# Reading a Basic Surface: Swaps in a Minibinder Against a MobB Domain

Let's begin with one arginine. It sits on a loop near the start of the target chain, just after a proline, and its positive charge reaches toward the binder. The target is the molybdopterin-guanine dinucleotide biosynthesis protein B (MobB) domain-containing protein from a Thermoproteota archaeon. The binder is a 91-residue helical minibinder. Everything said here about binding, structures and outcomes alike, rests on computed predictions, not on measurements.

Target sequence: MLVVSVSGPRGGGKTEVVVAIIRALISRGYRVAAAKKVLKDSIVREKPDTDAGRMEDSGAGTVAMVGRRRSRVTMALAPKTLEELLELLSAGRRVPPDAAVLEGFEHLVKDRPDVIKLVAAHGERDARAHLRGLADPVLGVCVREPVSSQLFTDSGSPVEVFTFDDLKTLAARVVEEAKRLRMLP

Starting binder sequence: SEKEKEEILKIFDMFFDLLISKGIITKKNKKKFLAEIEEMAEGFDDDSDSILVMLSNIIKDHPEDFKGSKEEVMAEQQDFLDEYFDEKEKQ

Folding the sequences together gives this model.
């Protein structure tokens, strides 16, 4: 299974990169799961004055809202490891995903050789900050502002720089690298 | 931003005091680490993931300054941050 992570600061473009990768994988017929780390539990809680909110507020640790074609599940659960997160992303699926695309979760993946890492950044300074401590494979950084000097991983490997005009190219490179590393068929 | 940097430093000041109280680091280490955090914070937000990444970088650079394993110290910060942000959401 491919695991790819996009780290970086707020407003650096993580979501734009994640969406481009998801689109590239879907267009090639892969099953994709995605996760985003949110800042506040209030973002993921059910609203208090709804049926689901009343169930959650009454102590239900899992609340499912099930429609004809879609479900939404709220869980009193916070994965603390990559393995726990991937288990959550596979839950309720008869066929597991081929890929997991992560927006954030940098602290879970930074030391993992089995995760492709990307950084989305405003520019050189915050790109360097997020490259620090990332284990290979690091595919590259995507920046909003031009970078004037060569960027390197913590291990000293040179880092490819993309712009937000290059998202299709970047996403294709993720798929190519995942196949090269045998993370995708 | 300067506001996020101030928050990051506040969080680490409180967390390092907790580690001192448990005998995991010294006051001298705390001063050194806060200086490094202040420099590092320029590229980070004040969310829990960013805070954990910054601690991981400090431990990687100064493993001998921490009593206990990296995993144990990181788990301490996860618990601390869960309580810190729970309290902040009530405000």
């Amino acid at each position: 299974m491919l695991v790819v992570s996009v780290s970086g600061p707020r407003g650096g473009g993580k979501t734009e990169v994640v969406v481009a990768i998801i689109r590239a994988l879907i267009s090639r017929g892969y099953r994709v799961a995605a996760a985003k780390k949110v800042l506040k539990d209030s973002i993921v809680r059910e609203k208090p004055d709804t049926d689901a909110g009343r169930m959650e507020d009454s102590g239900a640790g899992t609340v499912a809202m099930v429609g004809r074609r879609r479900s939404r599940v709220t869980m009193a659960l916070a994965p603390k490891t990559l393995e726990e997160l991937l288990e959550l992303l596979s839950a309720g699926r008869r066929v597991p995903p081929d890929a997991a695309v992560l927006e954030g979760f940098e602290h879970l993946v930074k030391d993992r050789p089995d995760v492709i890492k990307l950084v989305a950044a405003h520019g050189e300074r915050d790109a360097r900050a997020h490259l620090r401590g990332l284990a290979d494979p690091v595919l590259g950084v995507c920046v909003r502002e031009p970078v004037s000097s060569q960027l390197f991983t913590d291990s000293g490997s040179p880092v490819e720089v993309f712009t937000f005009d290059d998202l299709k190219t970047l996403a294709a490179r993720v798929v190519e690298e995942a196949k090269r590393l045998r993370m995708l068929p | 931003s300067e506001k996020e940097k101030e928050e990051i430093l506040k969080i680490f000041d409180m967390f390092f005091d907790l580690l001192i109280s448990k005998g995991i680091i010294t006051k001298k280490n705390k001063k050194k680490f806060l200086a490094e955090i202040e420099e590092m914070a320029e590229g980070f937000d004040d969310d829990s993931d960013s805070i954990l990444v910054m601690l991981s970088n400090i431990i990687k650079d100064h493993p001998e300054d921490f009593k206990g394993s990296k995993e144990e110290v990181m788990a301490e910060q996860q618990d601390f941050l869960d309580e810190y942000f729970d309290e902040k959401e009530k405000q």

That arginine is the target's R10. In the starting model, the binder's E4 and D46 form salt bridges with it, and the side chain of D45 hydrogen-bonds to its backbone. Elsewhere the target shows more positive charge, at K40, K80, K110, R125 and R132, along with a less polar patch at A129 and H130. The binder meets this surface with the end of helix 2, the loop after it, and helices 3 and 4. In each round, swaps are made on the best design so far, which we call the template.

## D45Y

The first swap replaces the binder's D45, in the loop after helix 2, with tyrosine. It underperforms the template in silico by a wide margin, so the starting design remains the template. D45 packs on the target's P9 and R10 and hydrogen-bonds to R10's backbone. Y45 has no placement the model is sure of. A likely reason is that a bulky, uncharged ring replaces a small acid beside an arginine.

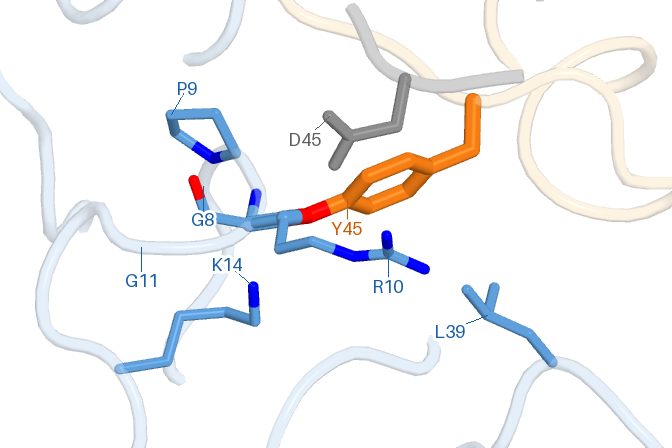
Close-up of D45Y, with the old side chain gray, the new one orange and the target's residues, including P9, R10 and L39, in blue. Dashes in these pictures mark polar contacts in a single prediction; the text counts only contacts that most of the models share.

## D47V/Q78Y

Two swaps arrive together here: D47V in the same loop, and Q78Y on helix 4. Predicted affinity falls sharply, and the template stays put. Before the change, D47 packs on the target's L39, while Q78 only grazes K80 and H107. Afterward, neither new side chain is placed with confidence. Valine could in principle suit a leucine neighbor, so the contacts don't explain the drop, and the round can't say which swap is responsible.

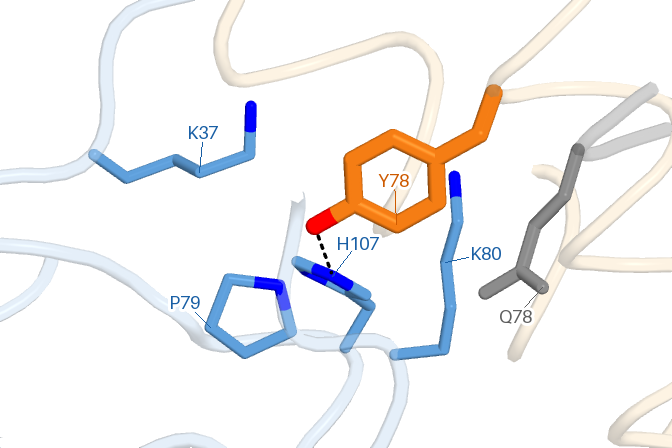
Close-up of Q78Y near the target's K80 and H107.

## F44Y

Now the loop's F44 becomes tyrosine, a change of a single hydroxyl group. The variant underperforms the template, which is kept. Y44 still packs on the target's A129 and H130, and its side chain even gains a hydrogen bond to A129's backbone. On contacts alone this looks like a gain, so they don't account for the result. Perhaps the added polarity costs more here than the new bond returns.

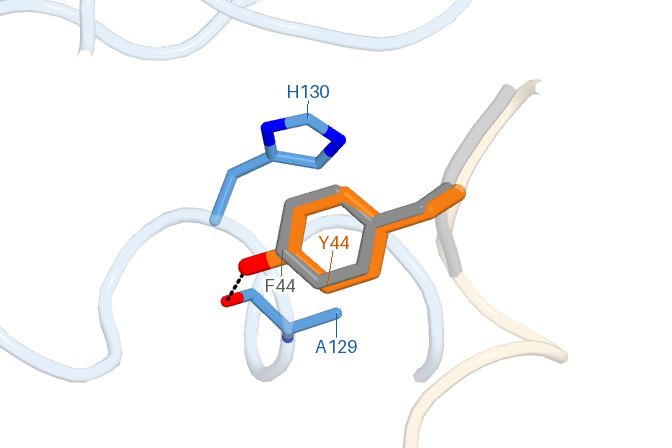
Close-up of F44Y beside the target's A129 and H130.

## S56D/N57L

This round changes two neighbors on helix 3, S56 to aspartate and N57 to leucine. The pair outperforms the template in silico and becomes the new template. S56 hydrogen-bonds to the target's K110; D56 forms a salt bridge with it instead, though it also sits near the like-charged D111. L57 packs on R132, as N57 did. There are losses too: E42 gives up its salt bridge with R125, and K60 its salt bridge with D154. The opposite charge facing K110 probably helps, but the two swaps aren't tested apart.

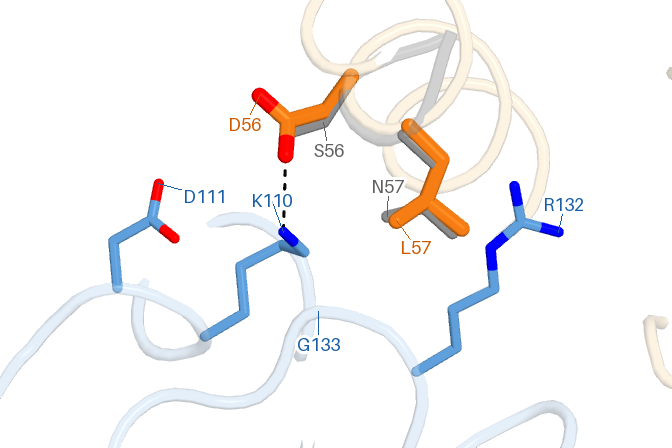
Close-up of S56D and N57L near the target's K110, D111 and R132.

## G43F

At the end of helix 2, G43 is swapped for phenylalanine. Predicted affinity rises again, and F43 joins the template. Glycine has no side chain to offer, only a backbone hydrogen bond to the target's H130. F43 keeps that bond and packs on R125, D126 and A129. In the same model, E42 regains its salt bridge with R125 and D45 gains one with R10, while V53 stops packing on K110. The simplest inference is that a large aromatic side chain covers target surface that glycine leaves bare.

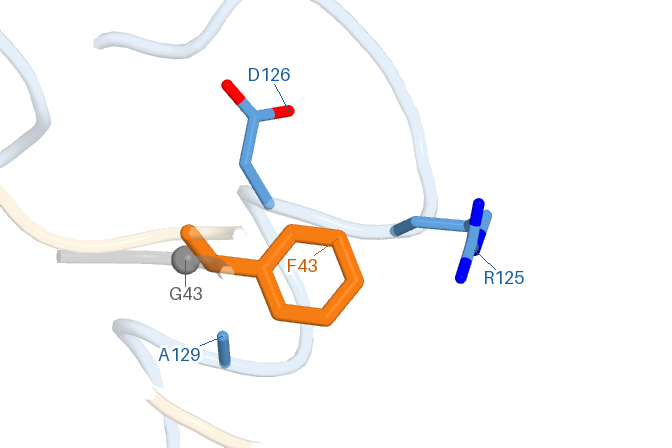
Close-up of G43F against the target's R125, D126 and A129.

## K60L

K60, on helix 3, becomes leucine. The result is level with the template, which is retained. K60 forms a salt bridge with the target's D111 but also lies close to the like-charged K110. L60 merely grazes R132, G133 and D154. One reading is that the lysine's attraction and repulsion roughly cancel, so losing both changes little.

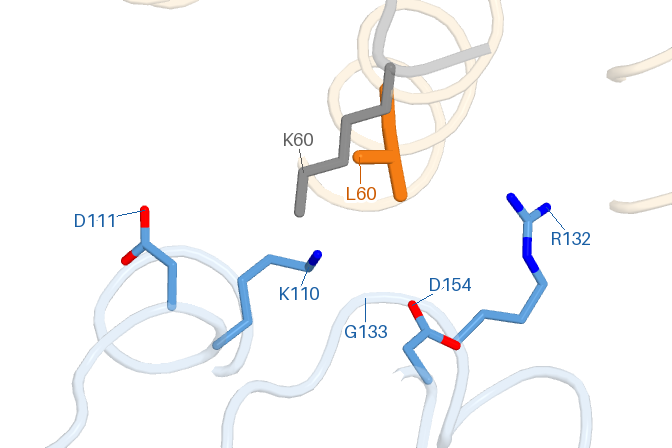
Close-up of K60L near the target's K110, D111 and D154.

## F43R/S48Q

Here the recently added F43 turns into arginine, and S48, on helix 3, turns into glutamine. Together they underperform the template, and F43 and S48 stay. R43 keeps the backbone hydrogen bond to H130 and still packs on the target's R125 and A129, but no longer on D126. It also brings a positive charge close to R125, whose salt bridge with E42 disappears. Position 48 only brushes K37 before and after. Repulsion between the two arginines is a plausible cause, though the paired swap leaves some doubt.

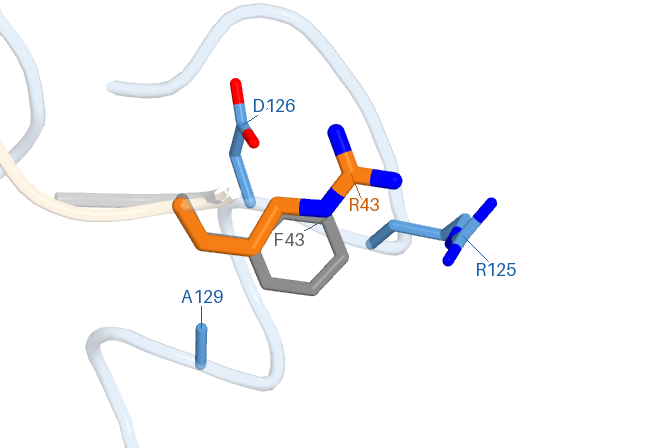
Close-up of F43R near the target's R125, D126 and A129.

## D45A

We return to D45, this time cutting it back to alanine. Predicted affinity falls, and D45 keeps its place in the template. The aspartate packs on the target's P9 and R10, hydrogen-bonds to R10's backbone and forms a salt bridge with R10. A45 has only a faint touch on R10, and neighboring F44 stops packing on A129. The loss of the negative charge next to R10 likely matters.

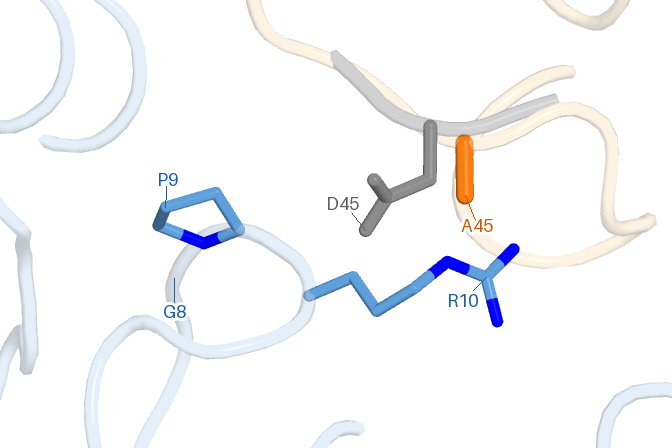
Close-up of D45A beside the target's P9 and R10.

## D49G/L52H

Two helix 3 positions change at once, D49 to glycine and L52 to histidine. The double swap underperforms, leaving the template as it was. D49's side chain hydrogen-bonds to the backbone of the target's F105, E106 and H107, and to H107's side chain. G49 has no side chain to do any of this. H52 still packs on H107, as L52 did. Losing D49's polar contacts is the likelier problem, but the round doesn't isolate it, and D45's salt bridge with R10 vanishes as well.

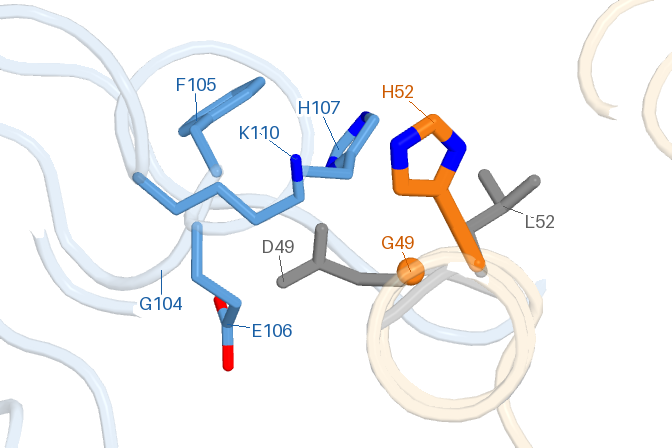
Close-up of D49G and L52H around the target's F105, E106 and H107.

## V53Q/E89L

V53 on helix 3 becomes glutamine while E89 on helix 4 becomes leucine. This one drops far below the template, so both original residues stay. V53 packs on the target's E106 and H107; Q53 only skims E106, K110 and R132. E89 packs on K40 and D41 and hydrogen-bonds to the backbone of D41 and S42, whereas L89 keeps just the K40 packing. Swapping a nonpolar side chain for a polar one at 53 may hurt, but the blame can't be divided from this round alone.

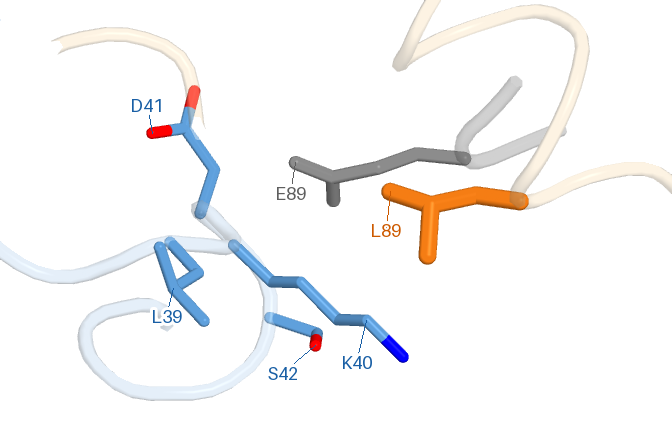
Close-up of E89L near the target's K40, D41 and S42.

## E89D

E89 is now shortened to aspartate, with nothing else altered. The outcome is about even, and the template keeps its glutamate. D89 loses the packing on the target's K40 and D41 and the hydrogen bonds to the backbone of D41 and S42. What remains is an acid close to another acid, D41. Since so much contact goes at so little predicted cost, E89's contacts probably contribute little overall.

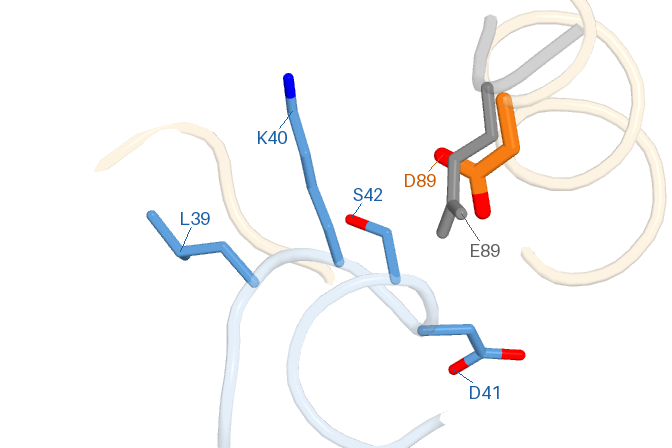
Close-up of E89D near the target's K40, D41 and S42.

## F44E

Back at the loop, F44 is swapped for glutamate. The variant underperforms the template severely, and F44 remains. The phenylalanine packs on the target's A129 and H130; E44 just skirts H130. A charged side chain seems a poor replacement for an aromatic one on this less polar patch.

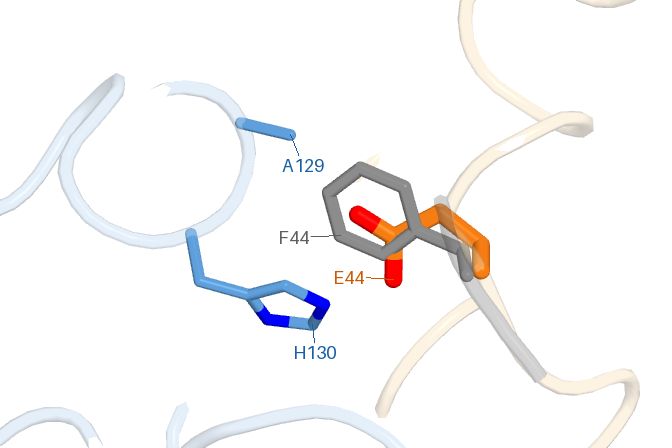
Close-up of F44E beside the target's A129 and H130.

## F44D

The same position takes the shorter acid, aspartate. Predicted affinity again falls a long way, with no change to the template. D44 has only marginal contact with the target's H130, and the packing on A129 is gone. D46 also loses its salt bridge with R10, while V53 picks up packing on K110. As with glutamate, charge in place of an aromatic ring is the likely fault.

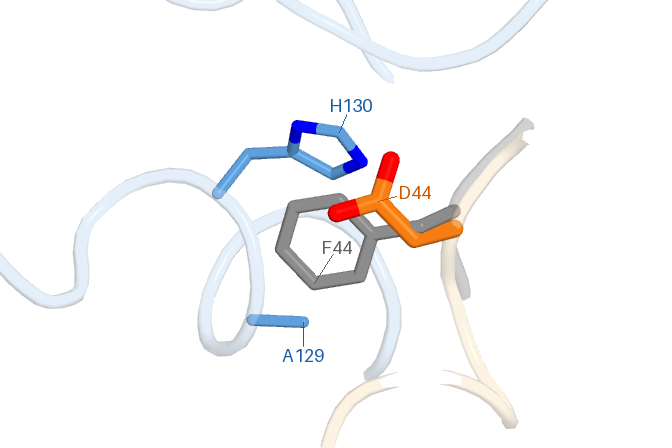
Close-up of F44D beside the target's A129 and H130.

## D45Y, on the current template

Tyrosine gets a second look at position 45, now with F43, D56 and L57 in place. It underperforms by a wide margin, and D45 stays. This time Y45 is placed, and generously: it packs on the target's P9, R10 and L39, and its side chain hydrogen-bonds to K14 and to the backbone of P9 and R10. Yet the salt bridge with R10 is lost, D46 loses its own, and F44 no longer packs on A129. More contacts at one residue apparently don't make up for the missing charge and the disturbed neighbors.

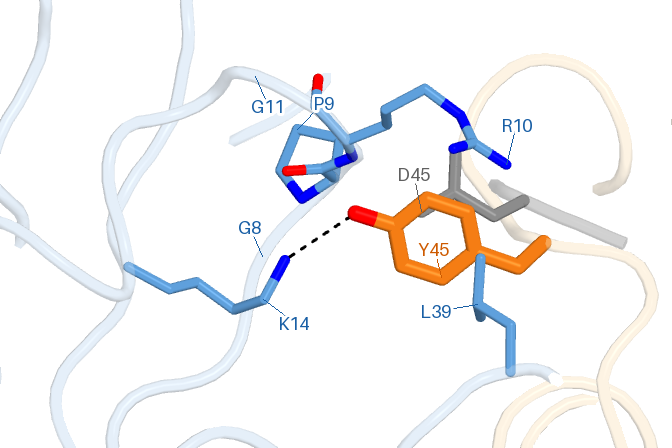
Close-up of D45Y on the current template, near the target's P9, R10, K14 and L39.

## K27E/L57D

This round pairs K27E, on helix 2, with L57D, on helix 3. The pair underperforms, and the template carries on unchanged. Position 27 has no steady target contact with either residue. L57 packs on the target's R132; D57 gives that up for a salt bridge with K110. Because D56 already pairs with K110, the second acid may add little there, though K27E can't be ruled out as a contributor.

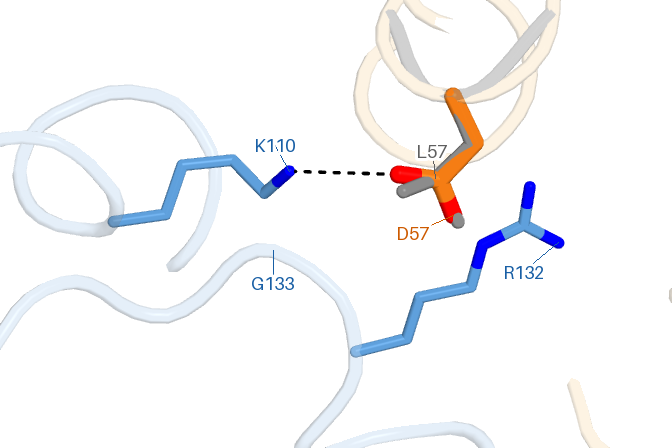
Close-up of L57D near the target's K110 and R132.

## The best design

The best design is the start plus G43F, S56D and N57L, and its predicted affinity is far above the starting design's.

Final binder sequence: SEKEKEEILKIFDMFFDLLISKGIITKKNKKKFLAEIEEMAEFFDDDSDSILVMLDLIIKDHPEDFKGSKEEVMAEQQDFLDEYFDEKEKQ

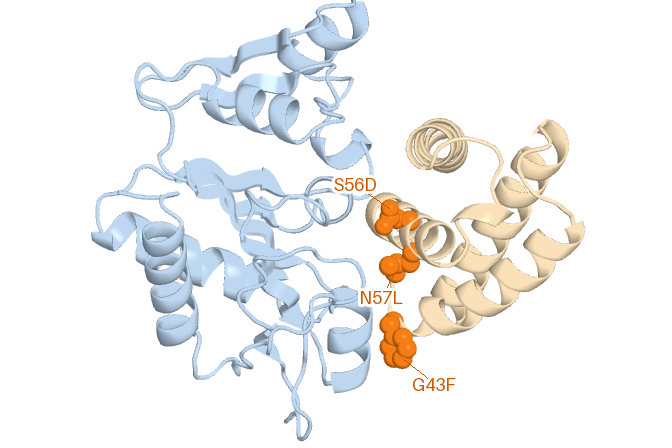
The whole final complex, target pale blue and binder pale orange, with the side chains that differ from the start as orange spheres.

## What this target wants from a binder

The predictions favor a short acid at position 45, facing R10. Alanine is worse there, and tyrosine is far worse on both templates, however many contacts it makes. Next door, position 44 wants phenylalanine against A129 and H130: a hydroxyl costs something, and a full negative charge costs much more.

Position 43 favors a large aromatic side chain over glycine, packed against R125, D126 and A129. Arginine looks unwelcome beside R125, with the caveat that it was tried alongside another swap.

On helix 3, an acid at 56 facing K110 and a leucine at 57 over R132 do well as a pair, but their separate shares are unknown. D49's hydrogen bonds around H107 and V53's nonpolar packing look worth keeping, again on evidence from paired swaps. Positions 60 and 89 are more forgiving, since K60L and E89D each make little difference.

So, for this surface, the predictions favor acids set against its lysines and arginines, and nonpolar bulk over A129 and its neighbors. They advise against charge at 44, against losing the acid at 45, and against judging a swap by its number of contacts alone.